# A helical minibinder against a BTB domain-containing protein

The starting design is a 69-residue minibinder that rests mainly through helices 1 and 3 on its target, a BTB domain-containing protein.

Target sequence: MTVVSMDGLIQEEPFQAVLQYLYTGSLDEGRGDLMQVATIAELLEVFDLRMMVANVLNRESFMNQEITKAFHVRRANRIKECLSKGTFADVVFCLDDGYLPAHKPLLISSCDWMAAMFRGSFMESYIKEVSVRV

Starting binder: SDPYANEIFRLVMLVHASKSEEEKIRRYRALARYIRENADSFKEYQRESHLAIAGYSEAMADRIEKALS

Predicted starting complex, target first:
Amino acid sequence: MTVVSMDGLIQEEPFQAVLQYLYTGSLDEGRGDLMQVATIAELLEVFDLRMMVANVLNRESFMNQEITKAFHVRRANRIKECLSKGTFADVVFCLDDGYLPAHKPLLISSCDWMAAMFRGSFMESYIKEVSVRV
Amino acid sequence: SDPYANEIFRLVMLVHASKSEEEKIRRYRALARYIRENADSFKEYQRESHLAIAGYSEAMADRIEKALS
């Protein structure tokens, strides 16, 4: 199991909104402070999510449908690739106010920053701590 | 708001709250079933992507069951 320490002021609620986007391509506008969601999206280089948050804040959320369409086109095959490679490990994010478990394959399939960070790590019974400075 | 995305996320996170391997199997299968039962109601561009999550969920349940046998 991989443990990721997210140093800095990253709170659980906005991080859950980021996770929901990475899992589903949808932004939960009511989960956490949207400015904090945008900050996390920028740090994780989830540029689509950062744009979606900006569109919501500018009252232009109608533009987000094309962004989420692109997300789904890209993500569908990447999940299948993770399954074919036997990628089944979990990860735990250590946040400022708690711990949030997640599924590596769903993160890798949706986030290039995560894919780069997790590259080559398949030791399910080995706990590896990764610290991320924000 | 996307009620299907909200429910998929909720069901995924419930897997992490499982107290046993048997409960984890049940929750992975429930996630897959929810997605498949609602696939016709998803927006067309979501369907393949969400069904890939269902496939992942069944593969995880199968893997856990094999490990228990």

Binder helix 1 runs from target Q20, Y23 and T24 to the strand carrying P101 to H103. Helix 3 follows the target helix bearing H72, R75 and L83 and reaches loop residue F88. All structures and binding outcomes here come from computation, and none is measured. Each design is compared with the reference, the best design so far.

## The central faces of helices 1 and 3

Y56F changes a helix 3 tyrosine lying against target L83, F88, H103, P105 and L106. Predicted binding strength is far higher than for the starting design. F56 keeps the same neighbours, while binder H16 loses its hydrogen bond to target H103. This mostly nonpolar pocket probably prefers a ring with no hydroxyl to bury. Y56F becomes the reference.

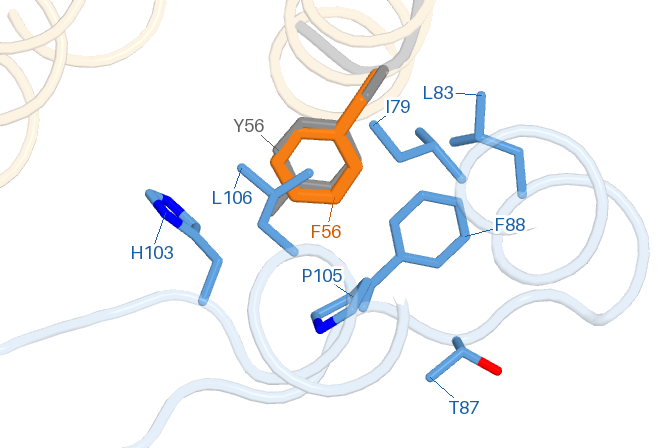
Y56F among target L83, F88, H103, P105 and L106, with the old side chain gray, the new one orange and target residues blue. These views use one predicted model apiece and draw its polar contacts as dashes; only those that persist from model to model count as bonds in the text.

A5L enlarges a helix 1 alanine that touches target T24. With this swap, modelled binding is sharply down against the reference. L5 still meets T24 and binder H16 regains its hydrogen bond, but binder D2 loses its bond to target S26, and binder Y45 leaves target Q65 and T68. The extra bulk may shift the whole binder.

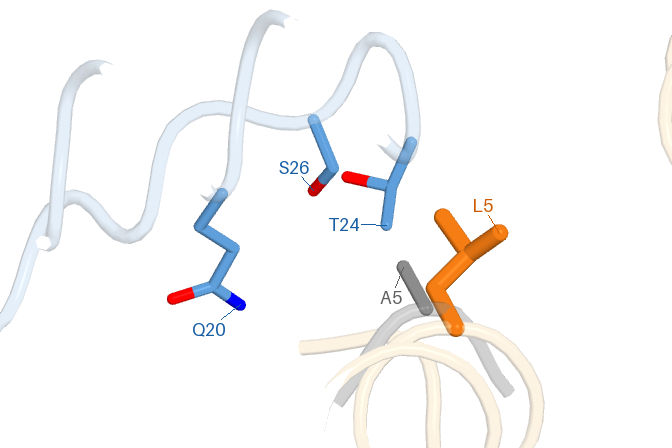
A5L beside target Q20, T24 and S26.

F9I + F56M replaces two binder rings: F9, on target L19, Q20 and Y23, and F56, in the pocket by target L83. Versus the reference, the pair is predicted to bind far worse. No reliable placement emerges, so contacts cannot explain the result, though losing two broad aromatic surfaces is a plausible cause.

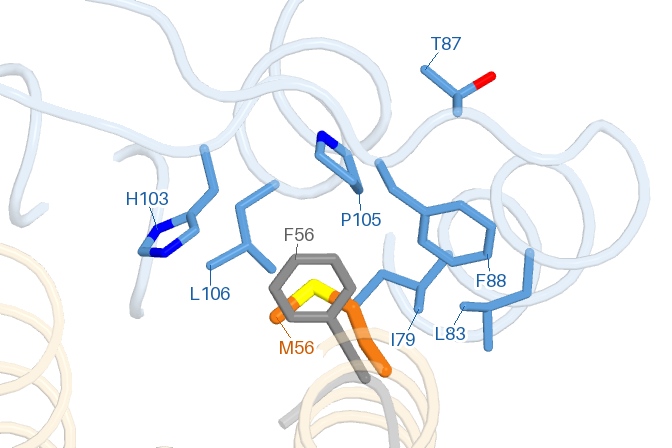
F56M with target L83, F88, H103, P105 and L106.

N6Q + F9L alters binder N6, which hydrogen bonds to target Q20, along with the F9 ring on target L19, Q20 and Y23. The pair greatly weakens computed binding. Q6 only grazes target Q20 and D28, and L9 retains Q20 alone. Either the missing bond or the reduced packing could be responsible.

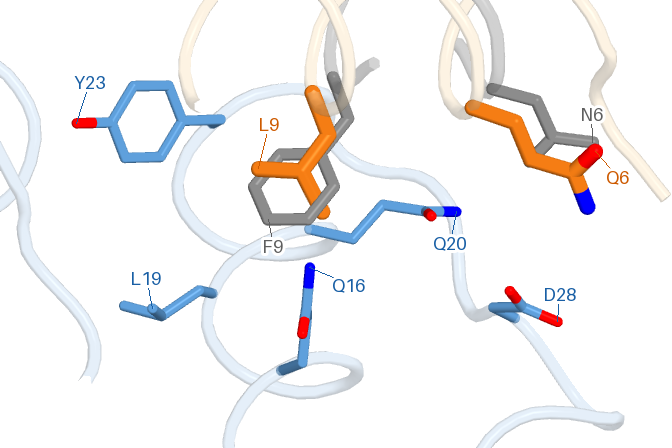
N6Q + F9L near target L19, Q20, Y23 and D28.

N6T changes only that partner of target Q20. In the model, the variant performs about on par with the reference. T6 hardly reaches Q20, and binder F56 loses touch with target F88. The N6 hydrogen bond appears dispensable, which casts suspicion on F9L in the previous design. The reference keeps N6.

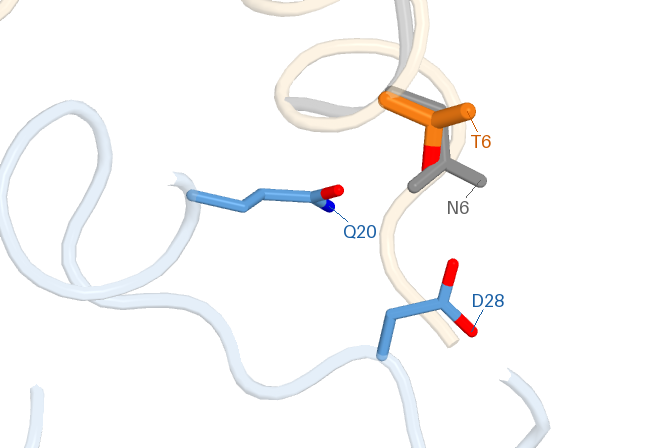
N6T beside target Q20 and D28.

## Polar contacts and aromatic patches

S49D puts a charge on a helix 3 position that hydrogen bonds to target H72 and R75 and touches A76. Predicted binding strength seems level with the reference, and the swap is not kept. D49 holds the H72 bond and forms a salt bridge with R75, but binder Y45 loses target Q65 and T68, and binder H50 loses target T24. Gains and losses may cancel.

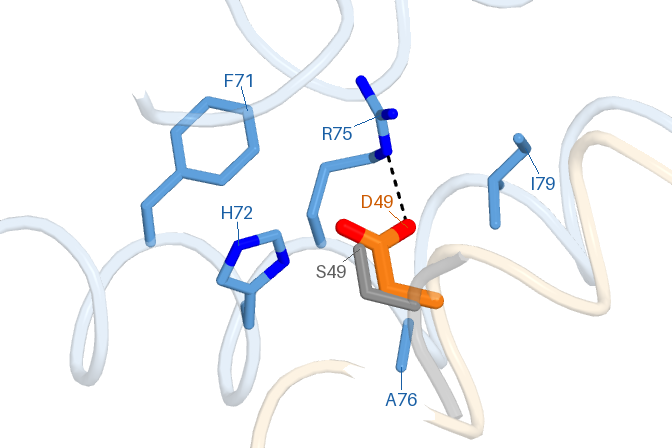
S49D with target H72, R75 and A76.

F9Y + F56L revisits the binder rings that sit on target Y23 and L83, respectively. With both swaps, computed binding is down against the reference. Y9 keeps its packing and adds a hydrogen bond to target Q16. L56 loses target H103, which instead gains contacts from binder H16 and Y28. Leucine may fill the pocket less well, but the two effects are not separated.

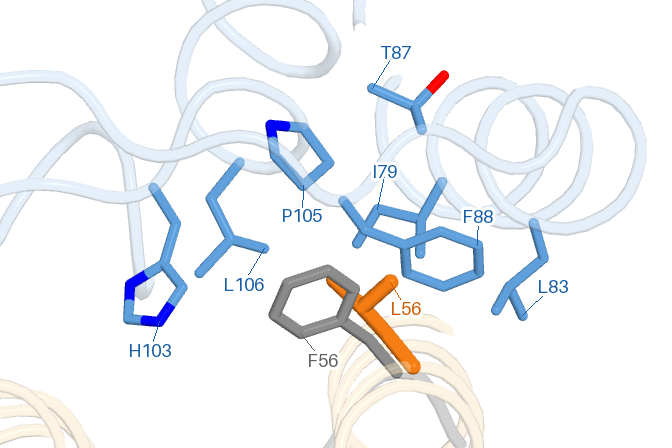
F56L among target L83, F88, H103, P105 and L106.

N6H + F9L again changes the binder's hydrogen bond to target Q20 and its ring on target L19, Q20 and Y23. Versus the reference, this design is expected to bind far worse. H6 merely brushes target Q20 and D28, and L9 again loses L19 and Y23. Two large drops sharing F9L suggest that the ring matters, although that swap is never tested alone.

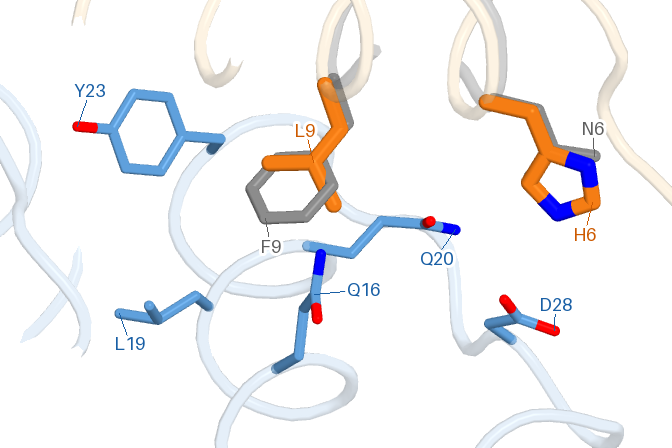
N6H + F9L near target L19, Q20, Y23 and D28.

A59F adds a ring where a helix 3 alanine touches target F88. The swap greatly weakens predicted binding. F59 reaches target L83 as well as F88, while binder F56 loses F88. Crowding is a possible reason, since N6T loses that same contact without evident cost.

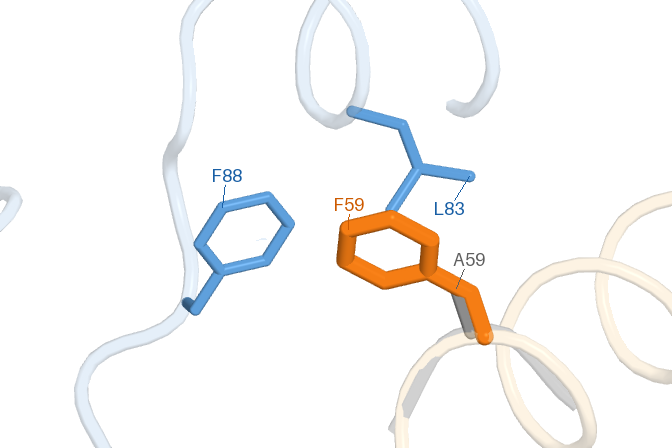
A59F beside target L83 and F88.

## The target strand and the flank of helix 3

L14K + H16F changes two helix 1 residues: L14, with no lasting target contact, and H16, which lies on target P101, A102 and H103. In the model, this variant performs better than the reference. F16 covers the same three residues, and K14 stays off the interface. Phenylalanine may suit this patch better than a histidine that has lost its hydrogen bond, though K14 could also contribute. Both swaps join Y56F in the new reference.

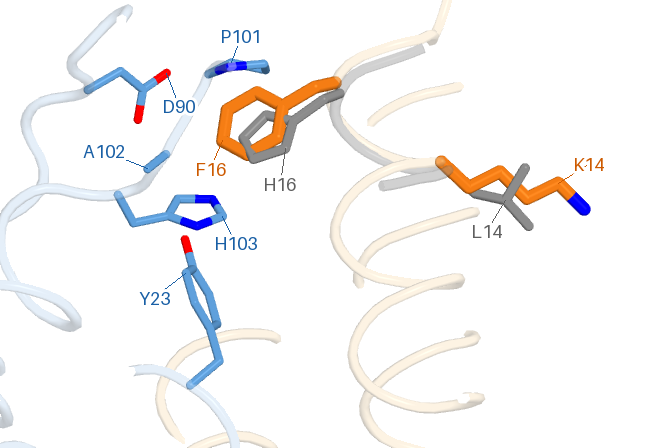
L14K + H16F with target Y23, D90, P101, A102 and H103.

G55E gives a side chain to a helix 3 glycine that just skims target L83. Computed binding strength seems level with the reference. E55 now rests against L83, but the added contact brings no clear benefit, and the swap is not kept.

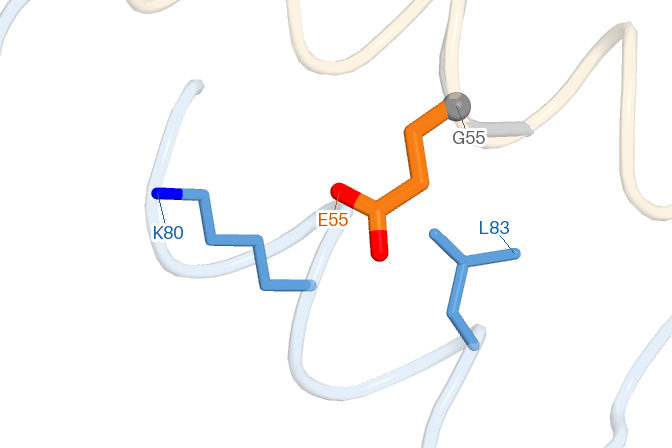
G55E beside target K80 and L83.

G55E + D62E repeats that swap near target L83 and lengthens binder D62, which has no stable target partner. With the pair, predicted binding is roughly flat against the reference. E55 again meets L83 and E62 remains free, suggesting that this flank tolerates glutamate without rewarding it. Neither swap is carried forward.

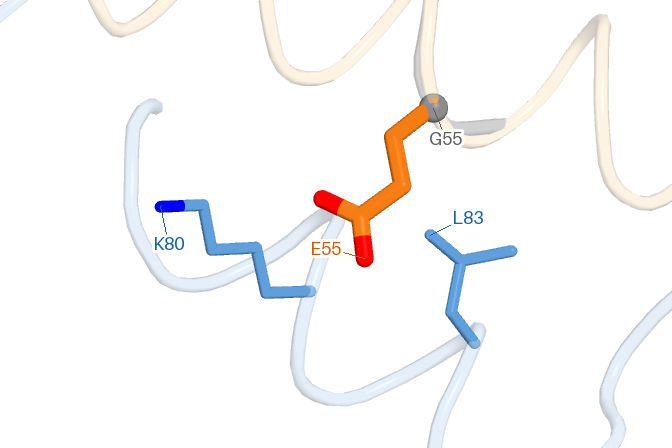
G55E, from the paired swap, with target K80 and L83.

F16W + S49P enlarges the binder ring on target P101 to H103 and replaces the serine bonded to target H72 and R75. Versus the reference, the pair is predicted to bind far worse. Its position on the target is too uncertain to read contacts. Proline could distort helix 3 and tryptophan could be too large, but neither can be singled out.

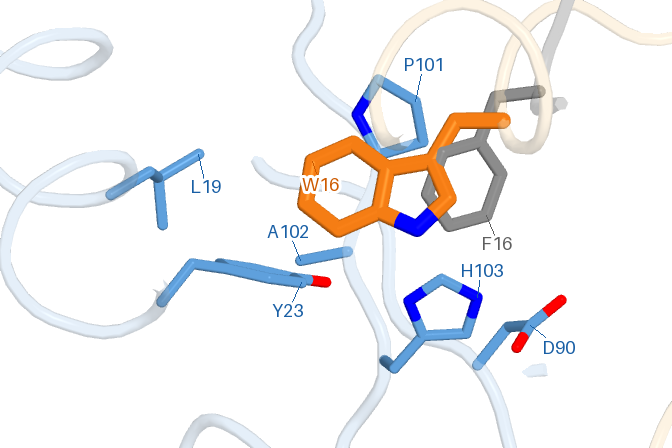
F16W laid onto the earlier design's pose, near target Y23, P101, A102 and H103.

F16N puts a small polar group in place of the ring on target P101, A102 and H103. The swap greatly weakens modelled binding. N16 hydrogen bonds to H103 and the P101 backbone, and binder K24 gains a salt bridge with target D90. However, the A102 contact goes, as does packing of binder D2 on target S26 and binder F9 on target Q16. The new polar bonds apparently cannot replace a ring's coverage.

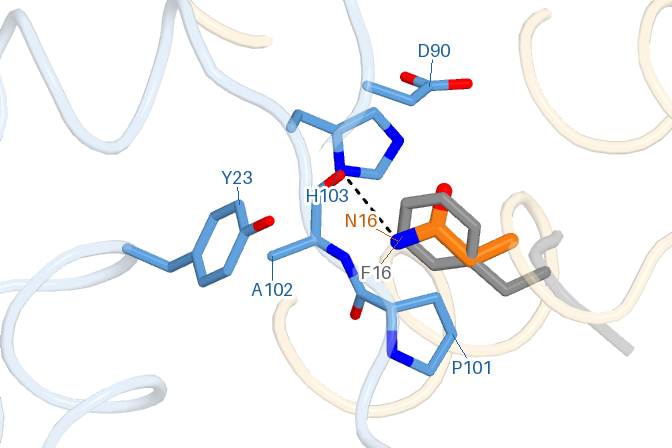
F16N with target D90, P101, A102 and H103.

## The binder's ends and supporting contacts

A67K changes a residue near the end of helix 3 that makes no regular target contact. In the model, the variant performs about on par with the reference. K67 also stays clear of the target, which likely explains the indifference. The reference keeps A67.

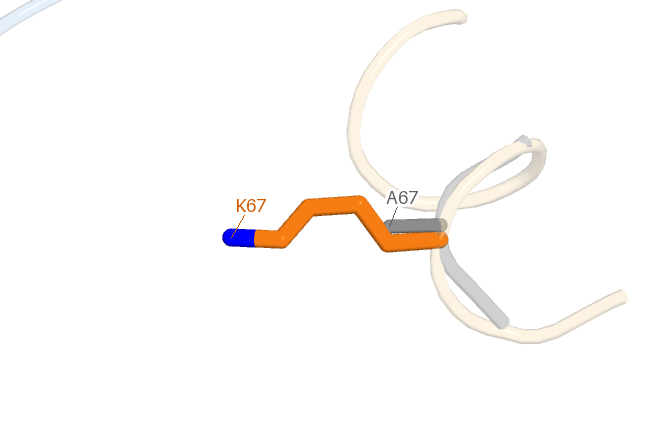
A67K, with no target residue close enough to draw.

A5S + I53K makes two nonpolar binder contacts polar: A5 on target T24 and I53 on target R75. Predicted binding strength is far lower than for the reference. There is no dependable pose to show why. Lysine may be repelled by R75, and serine may weaken helix 1.

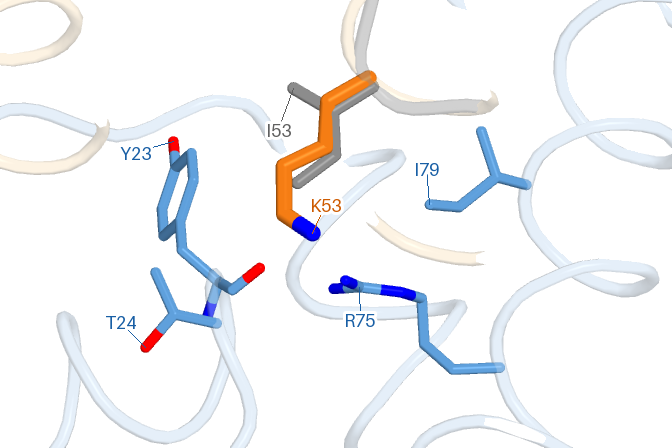
I53K laid onto the earlier design's pose, with target Y23, T24, R75 and I79.

D2E + Y28L alters two hydrogen bonding residues, binder loop residue D2 on target S26 and helix 2 residue Y28 on target H103. With these swaps, computed binding is far down against the reference. E2 touches S26 without bonding and L28 makes no lasting target contact, although binder I53 gains target L106. Either lost bond could account for the drop.

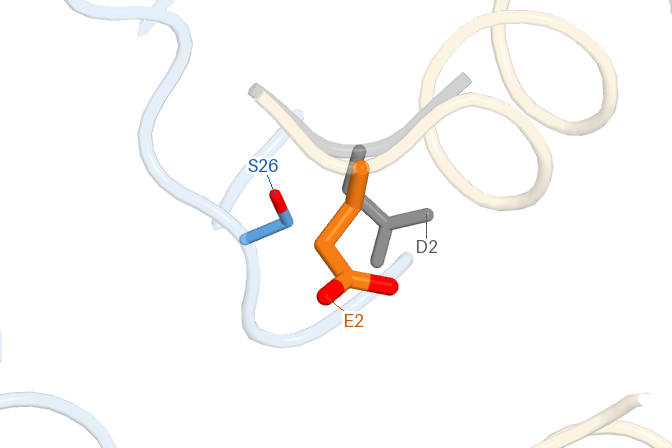
D2E beside target S26.

## The whole interface

The best design overall is L14K + H16F + Y56F. Its interface is modelled with confidence, and it is predicted to bind far better than the start.

Final binder: SDPYANEIFRLVMKVFASKSEEEKIRRYRALARYIRENADSFKEYQRESHLAIAGFSEAMADRIEKALS

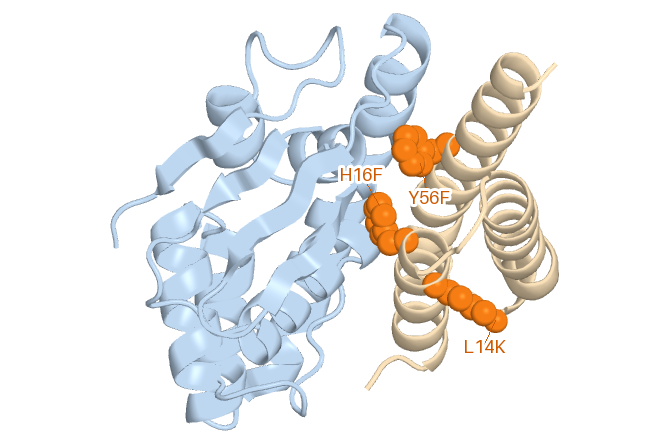
The final complex, with the target pale blue, the binder pale orange and the side chains of L14K, H16F and Y56F as orange spheres.

The predictions favor three aromatic anchors on the binder: F9 on target Q16, L19, Q20 and Y23; F16 on target P101 to H103; and F56 among target L83, H103, P105 and L106. The clearest single gain comes from phenylalanine in place of tyrosine at 56. Around these anchors, they favor small residues at binder positions 5 and 59. Paired swaps give weaker support for keeping nonpolar I53 and the hydrogen bonds of D2 and Y28.

Binder positions 6, 49, 55, 62 and 67 each accept a polar or charged swap without predicted gain. The changes to avoid are bulk at 5 or 59, a small polar residue at 16 and, less certainly, aliphatic replacements at 9 or 56 and proline within helix 3. On this target, the predictions favor well-fitted rings over extra hydrogen bonds or salt bridges.